# Reshaping a minibinder against a CENP-V/GFA domain

The target was a CENP-V/GFA domain-containing protein from Pseudomonadota.

Target sequence: MQGECLCGTVKLQIETNHHVAACHCAMCRQWAGGAFFALETHEKPRISGFENITHYRSSEWAERAFCQKCGTHLYYHLVDSSMYEISAGLFQHEKNLKLTLQIFTDKKAEYCDLATKTETLTEQQVLEKFGSNLI

Starting binder: GEEFRRLARQAVELLLQGDPKNIHEVFRIIRQARRLAKKGDPEQTRTIHVLIIAATELKRKANQ

Structure prediction before any mutation:
């Protein structure tokens, strides 16, 4: 599936994933201007116009990327891994995207209630589900 | 695996305490867990990712 930034300079091709997750953590809200609606991938996206991407190294472990020409926010990348959280908004021609999960819902802004019924996980539930790495 | 899971559980336990004094210890454990993580393993990578998010949230809370 293919997506692009607002000006079209950056294009991304990823493996098909129709499951959108919304992250309500404070960092995502600060960066995205609301919940960050993303598609999780474990393969590096194929990128056209990569030289027009600015990467902000937000921590020792992570970077956030945007188009330097139009400012469109592209993805979160866990550095030294193939894990990307890619903005779902880049895929304007994709018709099968479905919001299926919200995480860090205890950090959600009071002004933001999503109408779609989904699985929801608080920070504690995220840690219990994904942080324990079950046997 | 077994050592990775032990470190991940240890980090989770510290994070669930919610005590900002644990921030440096939590990140130390995350670095150790990342060194043990199998490269390209989606489950271990997601575990590292969620630990980092929670640790960063705790750090930001401490700076309020």
């Amino acid at each position: 599936m293919q997506g692009e930034c607002l000006c079209g300079t950056v294009k991304l091709q990823i493996e098909t994933n129709h499951h959108v997750a919304a992250c309500h953590c404070a960092m995502c809200r600060q960066w995205a201007g609301g919940a960050f609606f993303a598609l999780e991938t474990h393969e590096k996206p194929r990128i056209s116009g990569f030289e027009n991407i600015t990467h902000y190294r937000s921590s020792e472990w992570a970077e956030r990327a945007f188009c330097q020409k139009c400012g469109t926010h592209l993805y979160y990348h866990l550095v030294d891994s193939s894990m990307y959280e890619i903005s779902a908004g880049l895929f304007q021609h994709e018709k099968n995207l479905k919001l299926t999960l919200q995480i860090f819902t205890d950090k959600k802004a009071e002004y933001c209630d999503l109408a779609t019924k989904t699985e929801t996980l608080t920070e504690q539930q995220v840690l219990e589900k994904f942080g324990s790495n079950l046997i | 695996g077994e050592e990775f899971r032990r470190l991940a559980r240890q980090a989770v336990e510290l994070l669930l305490q919610g005590d900002p004094k644990n921030i440096h210890e939590v990140f130390r454990i995350i670095r150790q867990a990342r060194r043990l993580a199998k490269k390209g393993d989606p489950e271990q990578t997601r575990t590292i990712h969620v630990l980092i998010i929670a640790a960063t949230e705790l750090k930001r809370k401490a700076n309020q």

Every structure and outcome described here was computed, and none was measured in the lab.

## Helices 1 and 3 along the target surface

Round 1 made two mutations in the binder's helix 1, F to V at position 4 and L to Y at position 16, and the result was predicted to bind worse. Position 4 had no consistent contact either way, while Y16 met target Q124 and L127 just as leucine had. The contacts did not explain the decline, and both mutations were dropped.

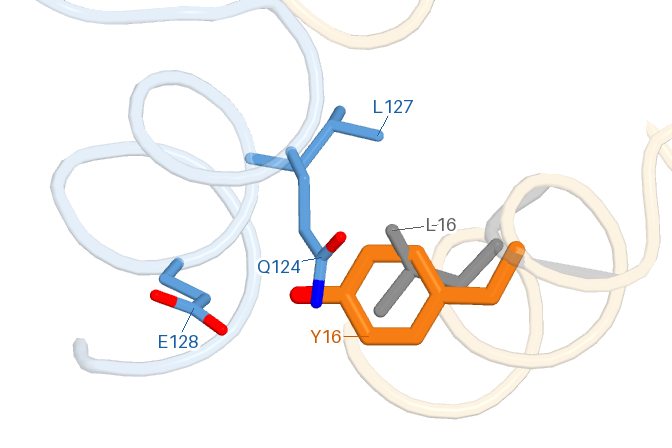
L to Y at position 16 near target Q124, L127 and E128, with the old side chain gray, the new one orange and target residues blue. Only one of the repeated predictions is pictured each time, with dashes for its possible hydrogen bonds; the description keeps to bonds found in a majority of the models.

In round 2, T to A at position 47, on helix 3, was predicted to strengthen binding. Alanine gave up a hydrogen bond to the backbone of target F130 but stayed against target G131. Binder A8 and L51 gained contacts with target S132 and G131, respectively, suggesting that the smaller side chain let this stretch settle closer. This became the working design.

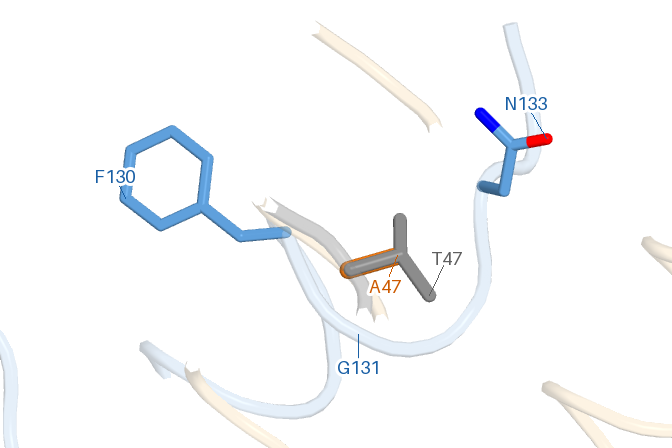
T to A at position 47, with target F130, G131 and N133.

Round 3 tried P to Y at position 42, early in helix 3, and predicted binding hardly moved. Both residues rested against target H42, and the aromatic ring found no new partner. Proline stayed.

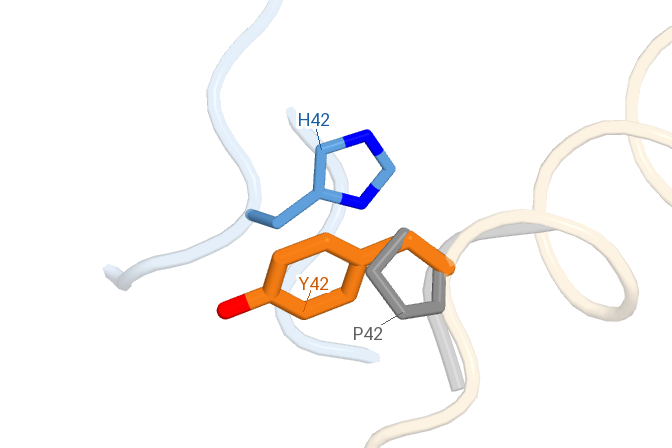
P to Y at position 42, beside target H42.

Round 4 combined T to S at position 45, A to L at position 54 and R to K at position 60, all on helix 3. The variant was predicted to bind far worse and was discarded. S45 still met target M83, but K60 lacked arginine's hydrogen bond to target Q30. L54 reached beyond target L127 to F104 and V126, possibly crowding them, though this round could not separate the effects.

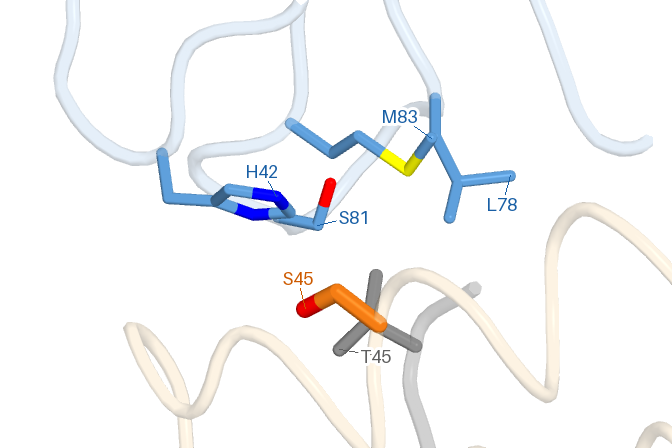
T to S at position 45, with target H42, L78, S81 and M83.

## Around target W61 and M27

In round 5, R to M at position 34, E to H at position 43 and V to L at position 50 were together predicted to weaken binding. On helix 2, M34 kept target W61 and reached L78, but lost a hydrogen bond to the target's V79 backbone. On helix 3, H43 made no lasting contact, and L50 added target F104. The extra hydrophobic contacts apparently did not offset the costs, and none of the mutations was kept.

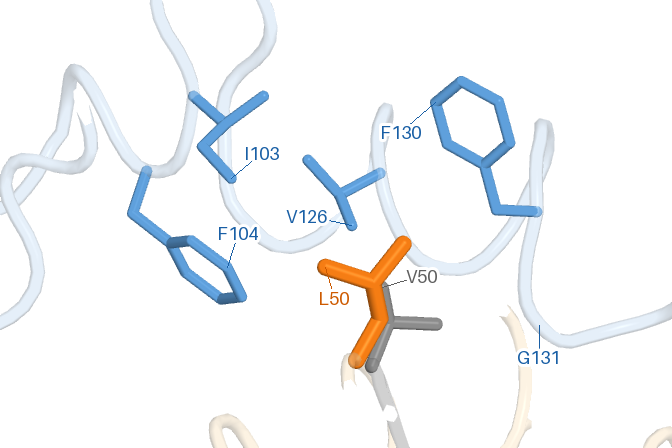
V to L at position 50, with target F104, V126 and F130.

Round 6, R to K at position 34, left predicted binding about the same. Lysine preserved both the contact with target W61 and the hydrogen bond to the target's V79 backbone, so either long, basic side chain seemed to serve. The working design kept arginine.

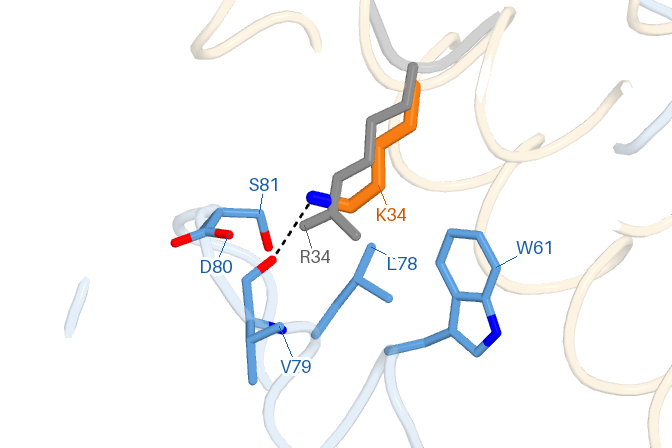
R to K at position 34, with target W61, L78 and V79.

With E to A at position 57, late in helix 3, round 7 was predicted to bind about as well as the working design. Glutamate's hydrogen bonds to the backbone of target A26 and M27 gave way to a glancing contact with M27. Those bonds probably brought little net benefit, perhaps because pulling a charge out of water is costly. The mutation was not adopted.

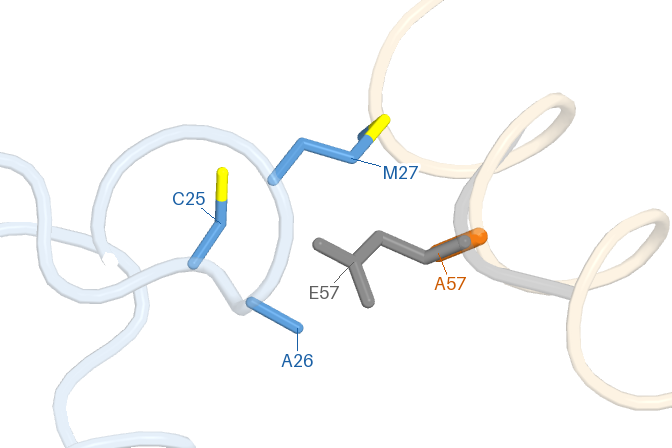
E to A at position 57, with target C25, A26 and M27.

Round 8 changed R to K at position 31, on helix 2, with no real effect on predicted binding. Lysine still lay against target W61 but lost the salt bridge to target E60, suggesting that this charge pair was dispensable. Arginine remained.

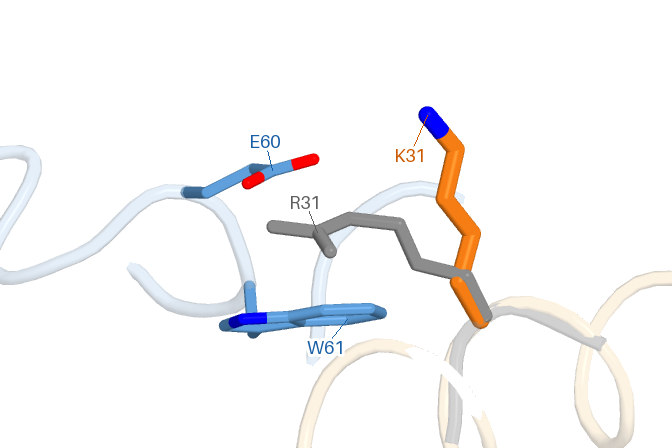
R to K at position 31, with target E60 and W61.

## The target stretch around L127

Round 9 brought V to K at position 12, F to W at position 27 and E to R at position 43, one mutation per helix. It was predicted to bind worse and was set aside. K12 gained a hydrogen bond to target S132 but lost target G131, and placed a charged residue beside the target's hydrophobic L127. W27 still met target W61, and position 43 still only grazed target N133.

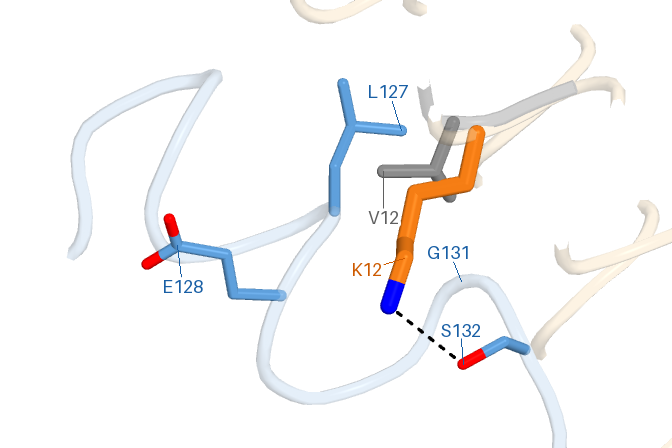
V to K at position 12, with target L127, G131 and S132.

A to P at position 8 and F to V at position 27 were predicted to weaken binding in round 10. P8 kept target S132 and added L134, but proline tends to distort a helix. V27 still touched target W61, with less surface to offer its ring. Either could have been responsible, and both were dropped.

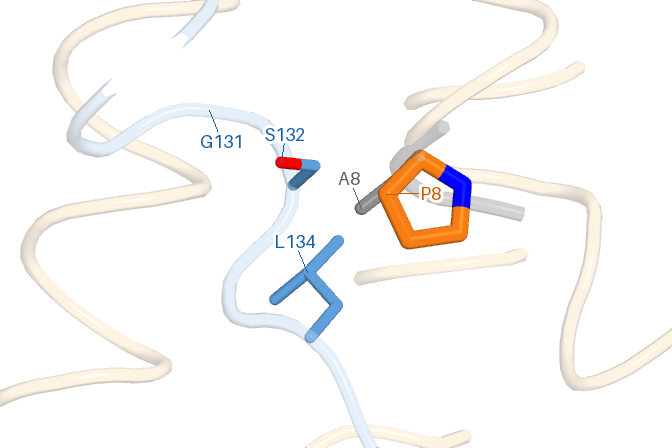
A to P at position 8, with target G131, S132 and L134.

Round 11 tested V to H at position 12 alone, and it was predicted to bind worse. Like lysine, histidine formed a hydrogen bond to target S132 and lost target G131; it also reached target E128. A compact, nonpolar side chain seemed to suit this spot better than a larger polar one, and valine stayed.

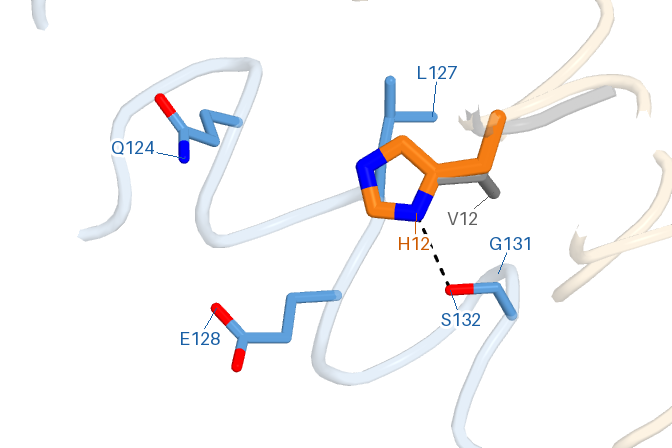
V to H at position 12, with target L127, E128, G131 and S132.

In round 12, L to W at position 15, I to M at position 30 and T to M at position 45 were predicted to weaken binding sharply. W15, on helix 1, added target E123, and M45, on helix 3, added target L78. M30, on helix 2, stayed against target W61. The start of helix 1 lost contacts with target S132 and N133, so the added bulk may have shifted the fit. The set was rejected.

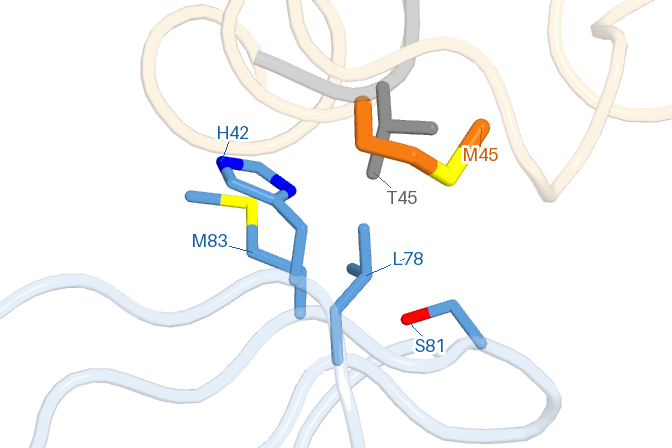
T to M at position 45, with target H42, L78, S81 and M83.

Round 13 isolated A to L at position 54, which was predicted to bind far worse. Alanine had touched target L127, whereas leucine also pressed against target F104 and E123, and helix 1 lost contacts with target S132 and N133. The space appeared too tight for leucine, which could also account for round 4. Alanine was retained.

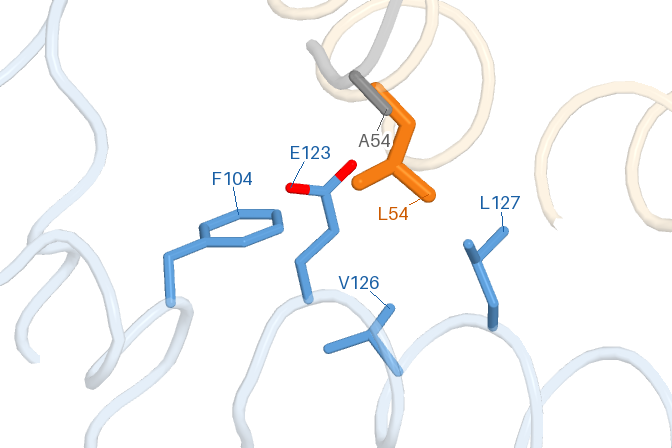
A to L at position 54, with target F104, E123, V126 and L127.

## The charged rim and the face of helix 3

Round 14 paired R to K at position 31 with K to W at position 61, and predicted binding was essentially unchanged. This time K31 held the salt bridge to target E60. W61, near the end of the binder's helix 3, removed a positive charge close to target K107 but found no stable partner. Neither mutation was carried forward.

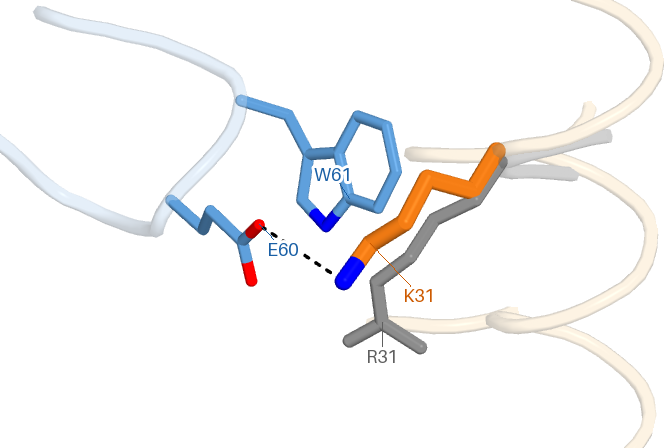
R to K at position 31, beside target E60 and W61.

Round 15 changed H to Y at position 49, I to V at position 52 and A to S at position 54, and the result was predicted to bind better. Y49 lost histidine's hydrogen bond to target Y76 but spread across target Y76, M83 and E85. V52 stayed against target W61. S54 kept target L127 and added a hydrogen bond to target E123 with little extra bulk. The credit could not be divided, and all three joined the working design.

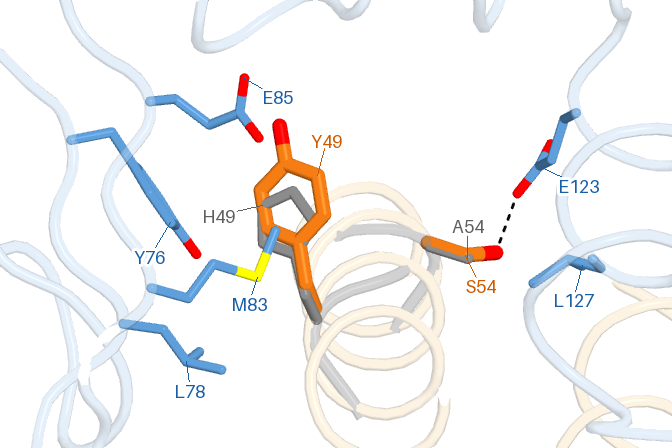
H to Y at position 49 and A to S at position 54, with target Y76, M83, E85, E123 and L127.

In round 16, I to V at position 53 and S to Y at position 54 were predicted to weaken binding greatly. The shorter V53 kept target F104 but lost C25. Y54 reached target F104 and formed hydrogen bonds to the backbone of target E123 and Q124, yet it probably overfilled the site, as leucine seemed to. Both were discarded.

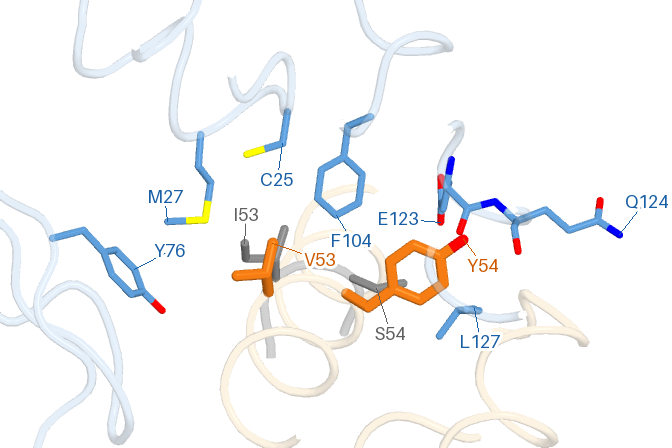
I to V at position 53 and S to Y at position 54, with target C25, F104, E123, Q124 and L127.

Round 17 combined A to S at position 8 with E to M at position 57, a pair predicted to strengthen binding. S8, on helix 1, formed a hydrogen bond to the backbone of target G131. M57 gave up a hydrogen bond to target A26, but removed a negative charge near target E123 and nestled among target C25, A26, M27, F104 and K107. Flexible methionine plausibly suited this largely nonpolar patch, although neither mutation was tested alone. Both were kept.

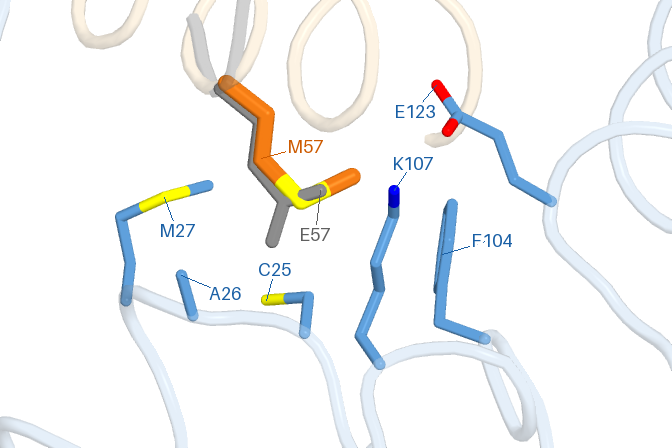
E to M at position 57, with target C25, A26, M27, F104, K107 and E123.

## The whole interface

The best design carried S8, A47, Y49, V52, S54 and M57. It was predicted to bind far better than the starting binder, with a confidently modelled interface.

Final binder: GEEFRRLSRQAVELLLQGDPKNIHEVFRIIRQARRLAKKGDPEQTRAIYVLVISATMLKRKANQ

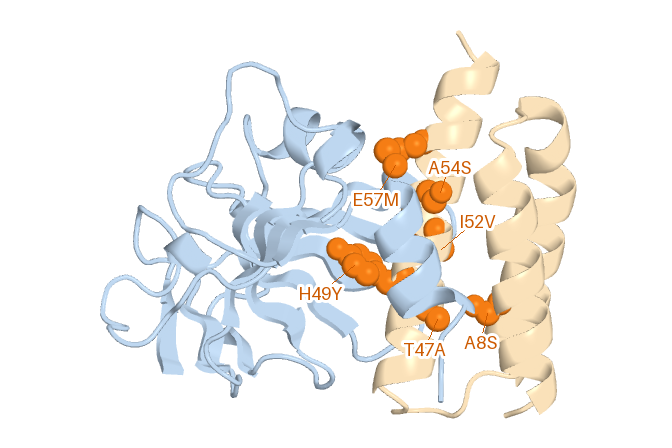
The final complex, with the target pale blue, the binder pale orange and side chains that differ from the start as orange spheres.

The predictions favored a mostly hydrophobic face on binder helix 3: Y49 against target Y76 and M83, V50 against target V126 and F130, and I53 and M57 against target C25 and F104. From helix 1, aliphatic V12, L15 and L16 covered target L127. From helix 2, F27, I30, R31 and R34 surrounded target W61, with lysine tolerated in place of either arginine. Binder R46 and R60 added polar links to target E40 and Q30, respectively.

They also favored small residues where the fit looked close: alanine at binder position 47, and serine or alanine at 54 and 8. The clearest thing to avoid was bulk at 54, followed by larger polar residues at 12 and, less certainly, proline at 8. Extra contacts alone did not guarantee better predicted binding, and side chains that fit the available space seemed to matter more.